A nanobody against the flagellar chaperone FliS

FliS, here from Pseudomonadota, is a secretion chaperone that holds flagellin before its export to the growing flagellum. The site in question lies across its helices and mixes nonpolar side chains with charged ones. The structures and binding outcomes described here come from computational prediction, and none has been measured.

Target sequence: MNSIARAAAYDDMATNSIVMGSSSHGLITLLFEELDNSLKAAEFFLDNQDLANTRKSVTKASRVLAGLQGSLDFDKGGELAVNLAELYRFCIKELIKVTSIADKEVVTGVRGLISPIHRAWNDMPETYKR

Starting nanobody: QVQLQESGGGLVQAGGSLRLSCATSTHLSDRYLMAWFRQAPGKEREFVAVLILGPGFTDYANSVKNRFTISRDNAKNTVYLQMNSLKPEDTAVYYCAAGRIGGGYYDPEKYDNWGQGTQVTVSS

Structure prediction before any mutation:
Amino acid sequence: MNSIARAAAYDDMATNSIVMGSSSHGLITLLFEELDNSLKAAEFFLDNQDLANTRKSVTKASRVLAGLQGSLDFDKGGELAVNLAELYRFCIKELIKVTSIADKEVVTGVRGLISPIHRAWNDMPETYKR
Amino acid sequence: QVQLQESGGGLVQAGGSLRLSCATSTHLSDRYLMAWFRQAPGKEREFVAVLILGPGFTDYANSVKNRFTISRDNAKNTVYLQMNSLKPEDTAVYYCAAGRIGGGYYDPEKYDNWGQGTQVTVSS
């Protein structure tokens, strides 16, 4: 994959390791993986009109997002931590709507918002991974 | 279909400031992104800044970080790009764009709605 326009916040992922300073890189990586898996499962269950498992998957995704939000270090992360916290809070609010109305577009939208953050976390130089 | 209209472009000396506006034809919900892109002659359209309306999340291209600020006036259906410390390299047609969440916000192909552009020229 050649150069793709990258946002400045993601280019500062060394700063992002500081933003998540209370948790190891590996633990945060697992949270992102669980989030992605839960959102994929929600999309699958929505496609199959399985509302009970949709709600379970969305609820798990919301809990994982709260975990990511709770791992932010606002003292060291500054504006980036605030920016991410508001994004995670918005994603949780959007996912709550799926528990009432089966709307795959909401889940796909949340995946689109999270995916570049997850990628930037994974692409962090090894010197900043714990 | 939402319509976008840019304004505020013009000629400015290096080091100067300019404020672009992007008015939307209707109120956009919290599930929208608003972005600015720019295109210099002979170059591809490049990402400048994004505002995700719901969370107020913002991000910027590295080339404009700390010089440009994207913001919104909720009451006026208008998104702004404040451009400070302008350089000749910032000369381009600036486009605002609107899209729904669900794709990479730095990729112009993900945006459904575009303004016609406003010229910004920075003289040395």
């Amino acid at each position: 994959m050649n150069s793709i326009a990258r946002a400045a916040a993601y280019d500062d992922m060394a700063t992002n390791s500081i933003v998540m300073g209370s948790s190891s890189h590996g633990l945060i990586t697992l949270l992102f993986e669980e989030l992605d898996n839960s959102l994929k499962a929600a999309e699958f269950f929505l496609d199959n009109q399985d509302l009970a498992n949709t709600r379970k998957s969305v609820t798990k995704a919301s809990r994982v997002l709260a975990g990511l939000q709770g791992s932010l270090d606002f003292d060291k992360g500054g504006e980036l931590a605030v920016n991410l916290a508001e994004l995670y809070r918005f994603c949780i609010k959007e996912l709550i709507k799926v528990t009432s109305i089966a709307d795959k577009e909401v889940v796909t939208g949340v995946r689109g918002l999270i995916s570049p953050i997850h990628r930037a976390w994974n692409d962090m130089p090894e010197t900043y991974k714990r | 279909q939402v319509q976008l209209q840019e304004s505020g472009g013009g000629l400015v000396q290096a080091g100067g400031s300019l404020r672009l506006s992007c008015a939307t034809s209707t109120h956009l919900s919290d599930r929208y992104l608003m972005a600015w892109f720019r295109q210099a002659p002979g170059k591809e359209r490049e990402f400048v800044a994004v505002l995700i309306l719901g969370p107020g999340f913002t991000d910027y291209a590295n080339s404009v970080k700390n010089r440009f600020t994207i913001s919104r006036d909720n009451a006026k259906n208008t998104v702004y790009l404040q451009m400070n410390s302008l350089k000749p390299e910032d000369t381009a047609v600036y486009y605002c764009a609107a899209g729904r969440i669900g794709g990479g916000y730095y990729d112009p192909e993900k945006y459904d709605n575009w303004g016609q552009g406003t010229q910004v020229t920075v003289s040395s």

Residues are numbered sequentially along each chain, without an antibody numbering scheme. At the outset, the nanobody's CDR2 loop lies against FliS Asn83, Glu86, Leu87, Phe90 and Leu113, while CDR3 reaches from Glu105 to Arg119 of the target. Arg31 in CDR1 pairs with FliS Glu94, and residues just beyond CDR2 touch the target's N-terminal segment. Each round modifies the current lead, the best design so far, and is judged against it.

The first round changes Gly104 to Glu in CDR3, and predicted affinity is higher. The glycine has no steady contact with FliS, whereas the glutamate forms a hydrogen bond with its Ser115 and a salt bridge with its Arg119. These polar gains probably outweigh the contacts lost elsewhere, between binder Asp59 and target Ala7 and Ala8, and between binder Ile101 and target Phe90. The variant becomes the current lead.

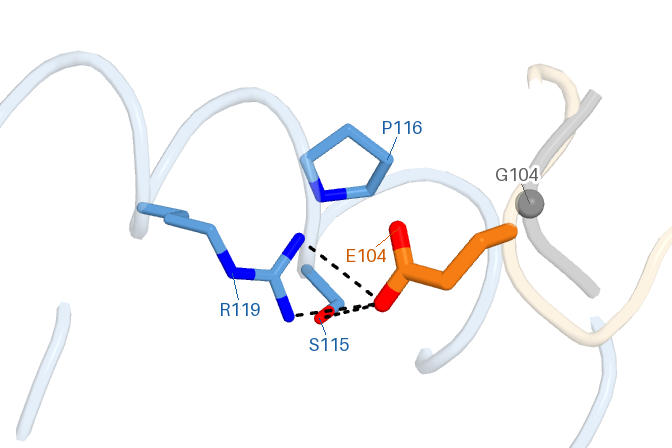
Gly104 to Glu near FliS Ser115, Pro116 and Arg119, with the old side chain gray, the new one orange and target residues blue. In every panel, a dashed line is a polar contact in that particular model; a bond that most other predictions lack is treated as absent in the text.

Replacing Gly56 with His in CDR2 is predicted to weaken binding greatly. The glycine only grazes FliS Asn83, and the variant has no reliable pose to inspect. Glycine allows backbone angles that other residues resist, so the loop may need it for its shape.

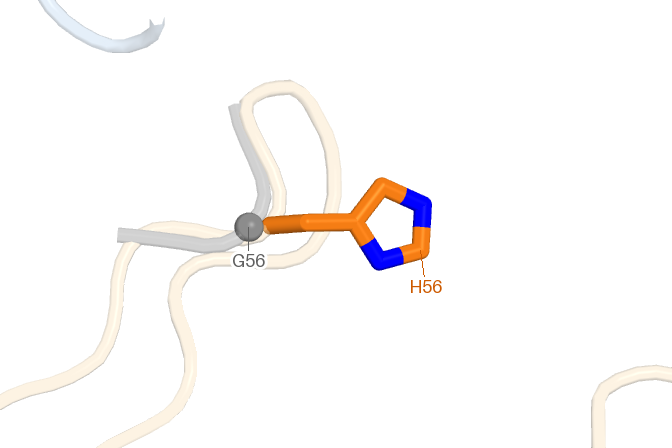
Gly56 to His, with no target residue close enough to be drawn.

With Phe57 to Tyr, also in CDR2, predicted affinity is far lower. The phenylalanine rests against FliS Asn83, Leu87 and Ile117, but the tyrosine variant cannot be placed with confidence. The only addition is a hydroxyl, which may be hard to accommodate on this largely nonpolar patch.

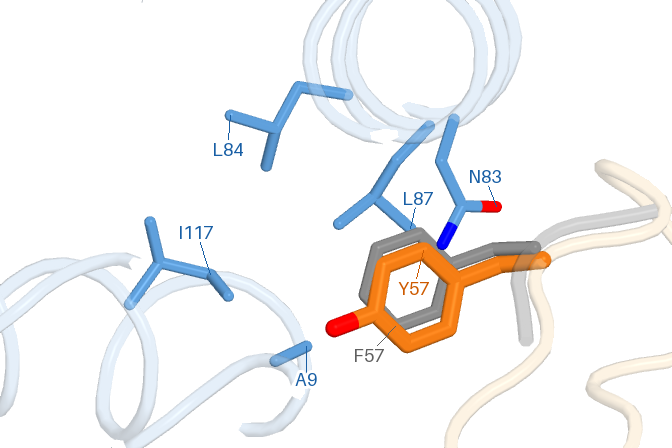
Phe57 to Tyr, with FliS Ala9, Asn83, Leu84, Leu87 and Ile117.

The next round combines Gly54 to His in CDR2 with Gly103 to Lys in CDR3, and the variant is predicted to bind much more weakly. In the lead, these glycines lightly touch FliS Phe90 and Gly112, respectively. No dependable pose emerges once both carry large side chains. Crowding is plausible, but neither replacement can be blamed alone.

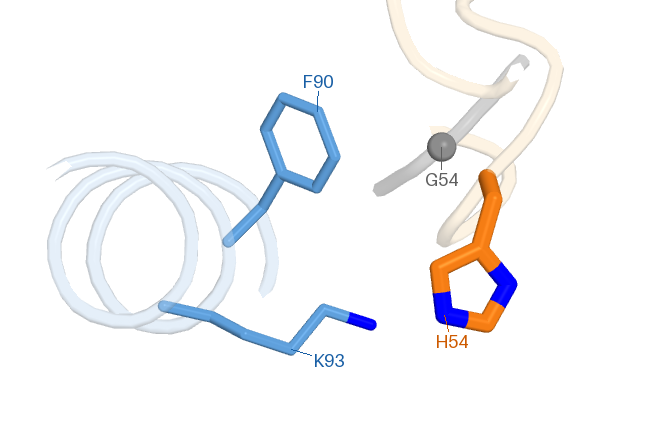
Gly54 to His, with FliS Phe90 and Lys93.

Ile52 to Phe together with Phe57 to Ile, both in CDR2, lowers predicted affinity sharply. The lead sets Ile52 against FliS Leu113 and Phe57 against the patch around Leu87, while the variant's placement is uncertain. The exchange preserves overall hydrophobicity, which suggests that shape matters at one or both positions.

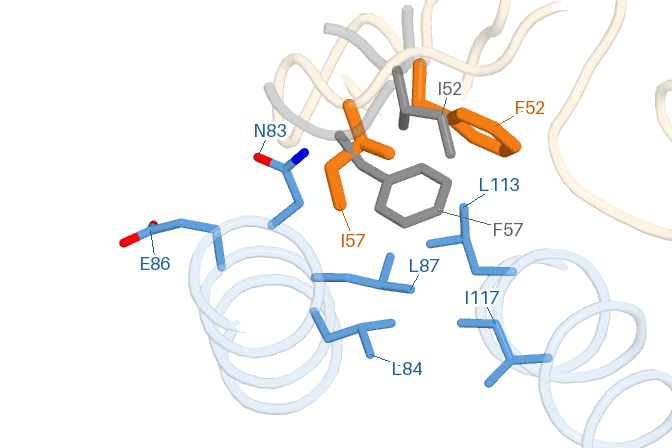
Ile52 to Phe and Phe57 to Ile, with FliS Asn83, Leu84, Glu86, Leu87, Leu113 and Ile117.

In CDR3, Tyr105 to Phe is predicted to strengthen binding. The tyrosine lies against FliS Tyr10 and Pro116 and hydrogen bonds to the former. The phenylalanine keeps only the contact with Pro116. These losses do not explain the gain, though they suggest that the link to Tyr10 is dispensable. Phe105 joins Glu104 in the current lead.

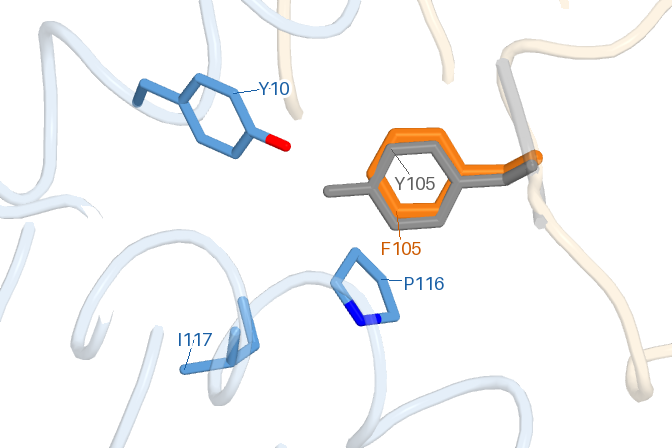
Tyr105 to Phe, with FliS Tyr10, Pro116 and Ile117.

When Gly102 in CDR3 changes to Ile, predicted affinity is lower. The glycine skims FliS Thr108, Gly109 and Gly112, and the isoleucine brushes only Thr108 and Gly109. Binder Phe57 also loses touch with target Ile117. In this setting, the added bulk seems to disturb the fit without finding firm packing of its own, and the lead is unchanged.

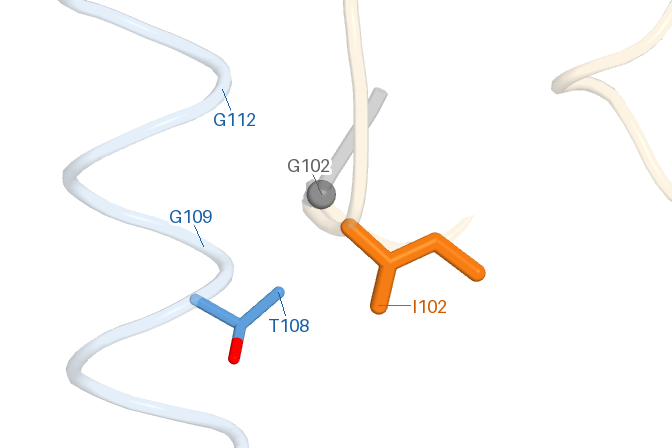
Gly102 to Ile, with FliS Thr108, Gly109 and Gly112.

The variant carrying Pro55 to Val in CDR2 is predicted to bind far more weakly. Proline nestles against FliS Glu86, Leu87 and Phe90, and with valine there is no trustworthy model of the complex. Valine is similar in size and also nonpolar, so the proline ring's shape, or its restraint of the backbone, may be what counts.

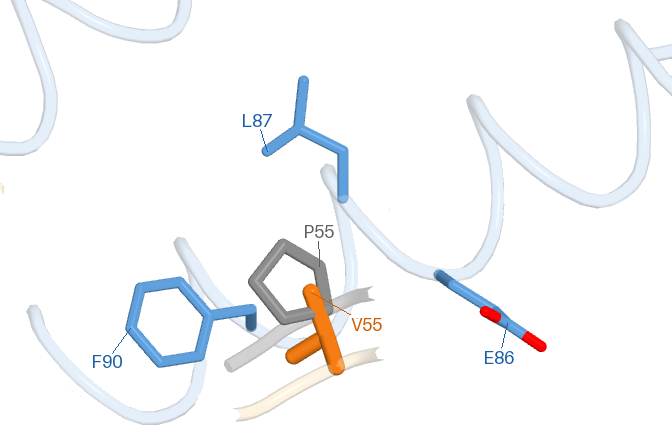
Pro55 to Val, with FliS Glu86, Leu87 and Phe90.

Changing Ile52 to Val in CDR2 is predicted to strengthen binding. Both residues lean on FliS Leu113, so the contacts offer no clear explanation. Valine is one carbon smaller and may let the loop settle more comfortably while preserving the nonpolar contact. Val52 is carried forward.

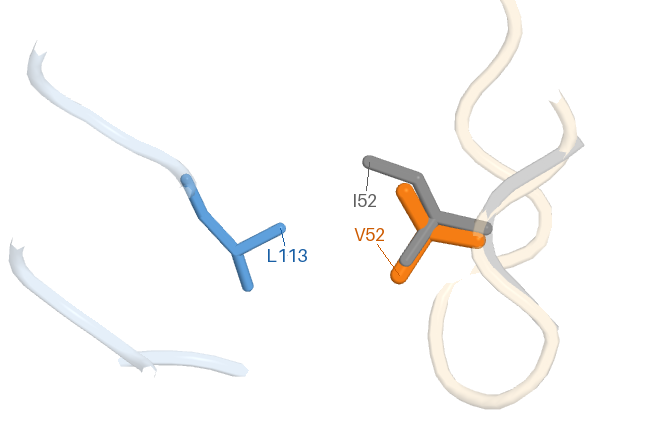
Ile52 to Val, with FliS Leu113.

The following round pairs Gly102 to Ile with Phe105 to Tyr in CDR3, and predicted affinity is higher. Where the glycine only skimmed the helix, Ile102 now packs against the target's Glu105. The binder's restored Tyr105 keeps the contact with FliS Pro116 and adds Leu113. Binder Arg100 gains a salt bridge to target Glu105, and binder Glu104 settles against target Ser115.

Earlier, Ile102 and Tyr105 each fared worse in the models than the residues they now replace. They may work together, or benefit from the arrival of Val52, but the round cannot separate these possibilities. Both enter the current lead.

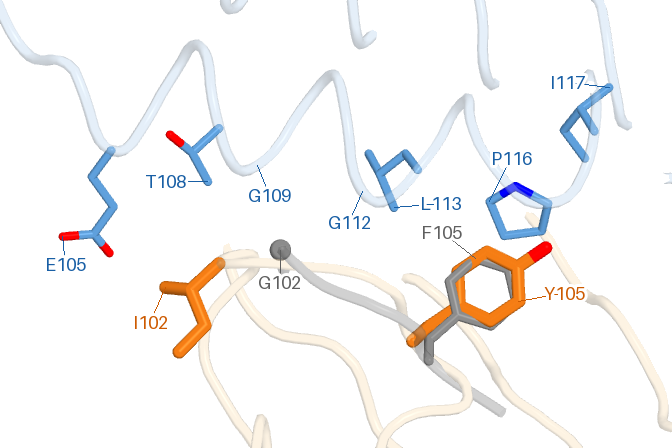
Gly102 to Ile and Phe105 to Tyr, with FliS Glu105, Thr108, Gly109, Gly112, Leu113, Pro116 and Ile117.

With Gly103 to Arg in CDR3, predicted affinity falls steeply. The glycine sits lightly over FliS Gly109, Gly112 and Leu113. The arginine presses on Gly112 and brings its positive charge near the target's Arg111, and the pose shifts. Binder Arg31 gains a salt bridge to target Asp103, but binder Pro55, Ile102 and Glu104 lose their packing against target Glu86, Glu105 and Ser115, respectively. Bulk and charge repulsion are likely causes, consistent with the earlier variant that included lysine here.

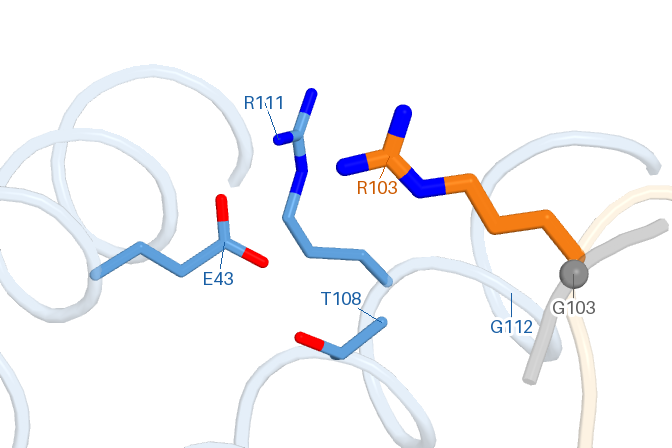
Gly103 to Arg, with the old binder laid onto the new pose and FliS Glu43, Thr108, Arg111 and Gly112 drawn.

Pro108 to Ala in CDR3 leaves predicted affinity about the same. Neither residue makes a steady contact with the target. Binder Arg31 is no longer close to the like-charged FliS Lys97, but this brings no evident benefit, and the lead keeps its proline.

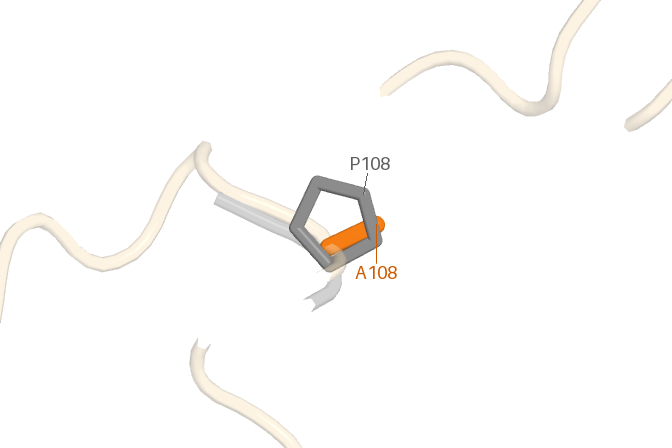
Pro108 to Ala, with no target residue close enough to be drawn.

In CDR1, Met34 to Val makes little difference to predicted binding. Neither side chain engages FliS consistently, which probably explains the tolerance. Met34 stays.

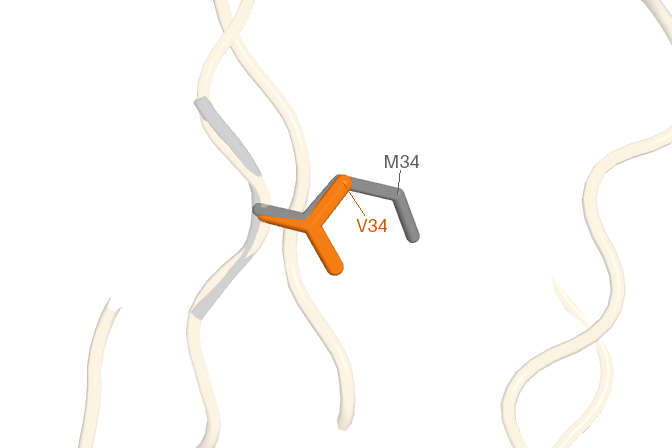
Met34 to Val, with the old binder laid onto the new pose and no target residue close enough to be drawn.

Phe57 to Val in CDR2 is predicted to weaken binding severely. The aromatic ring spans FliS Asn83, Leu87 and Ile117, whereas the valine variant finds no convincing pose. Taken with the tyrosine and isoleucine variants, this suggests a patch that needs a broad nonpolar ring without a polar tip.

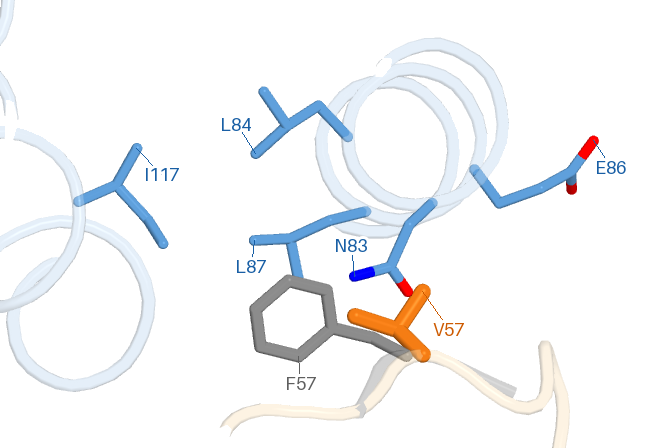
Phe57 to Val, with the variant laid onto the earlier pose and FliS Asn83, Leu84, Glu86, Leu87 and Ile117 drawn.

After Tyr106 to Leu in CDR3, predicted affinity is essentially unchanged. The tyrosine lies against FliS Pro116 and Arg119 and hydrogen bonds to the arginine. Leucine retains only Pro116, while binder Arg31 gains contact with target Glu94. The hydrogen bond thus appears dispensable, perhaps because binder Glu104 already pairs with Arg119. The lead keeps Tyr106.

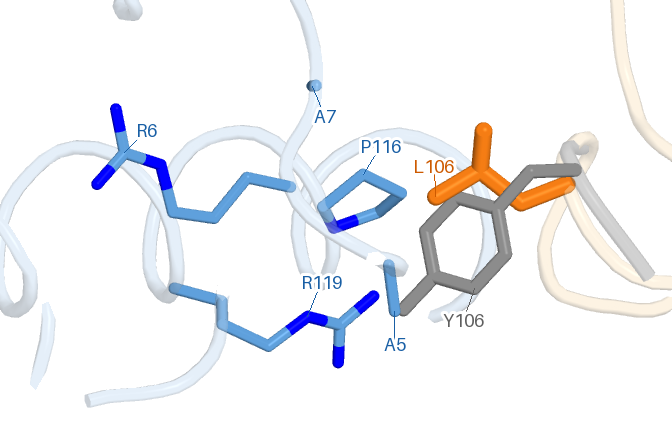
Tyr106 to Leu, with the old binder laid onto the new pose and FliS Ala5, Arg6, Ala7, Pro116 and Arg119 drawn.

The best design overall carries Ile52 to Val, Gly102 to Ile and Gly104 to Glu, with position 105 back to its original tyrosine. It is predicted to bind far more tightly than the starting nanobody, and its interface is modelled with confidence.

Final nanobody: QVQLQESGGGLVQAGGSLRLSCATSTHLSDRYLMAWFRQAPGKEREFVAVLVLGPGFTDYANSVKNRFTISRDNAKNTVYLQMNSLKPEDTAVYYCAAGRIIGEYYDPEKYDNWGQGTQVTVSS

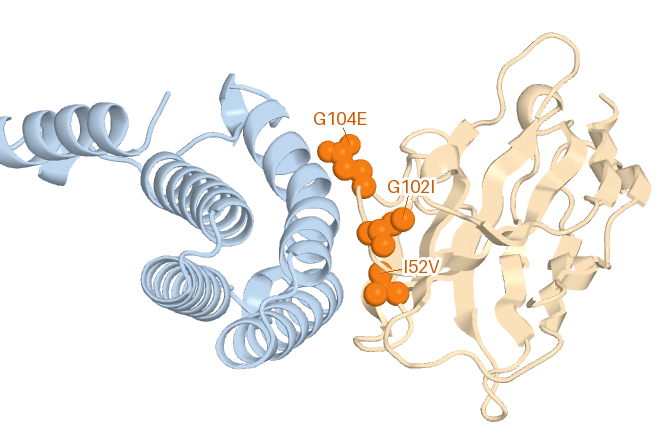
The final complex, with FliS pale blue, the nanobody pale orange and side chains that differ from the start as orange spheres.

The predictions favor a binder that covers the nonpolar center of this site closely. In CDR2, that means Pro55 against FliS Leu87 and Phe90, Phe57 against Leu87 and Ile117, and a compact Val52 against Leu113, with the Thr58 backbone hydrogen bonded to target Asn83. In CDR3, Ile101 covers FliS Phe90, Gly109 and Leu113. An aromatic ring at binder position 105 and tyrosine or leucine at 106 suit target Pro116, while Ile102 is favored only in the design that also has Tyr105 and Val52.

At the edges, the models favor complementary charges, with binder Glu104 facing target Ser115 and Arg119, and binder Arg100 facing target Glu105. They disfavor replacing the binder's Pro55 or Phe57 even with similar residues, putting histidine in place of its Gly56, and adding a long, positive side chain at its position 103, where glycine lets the loop lie close to the FliS helix.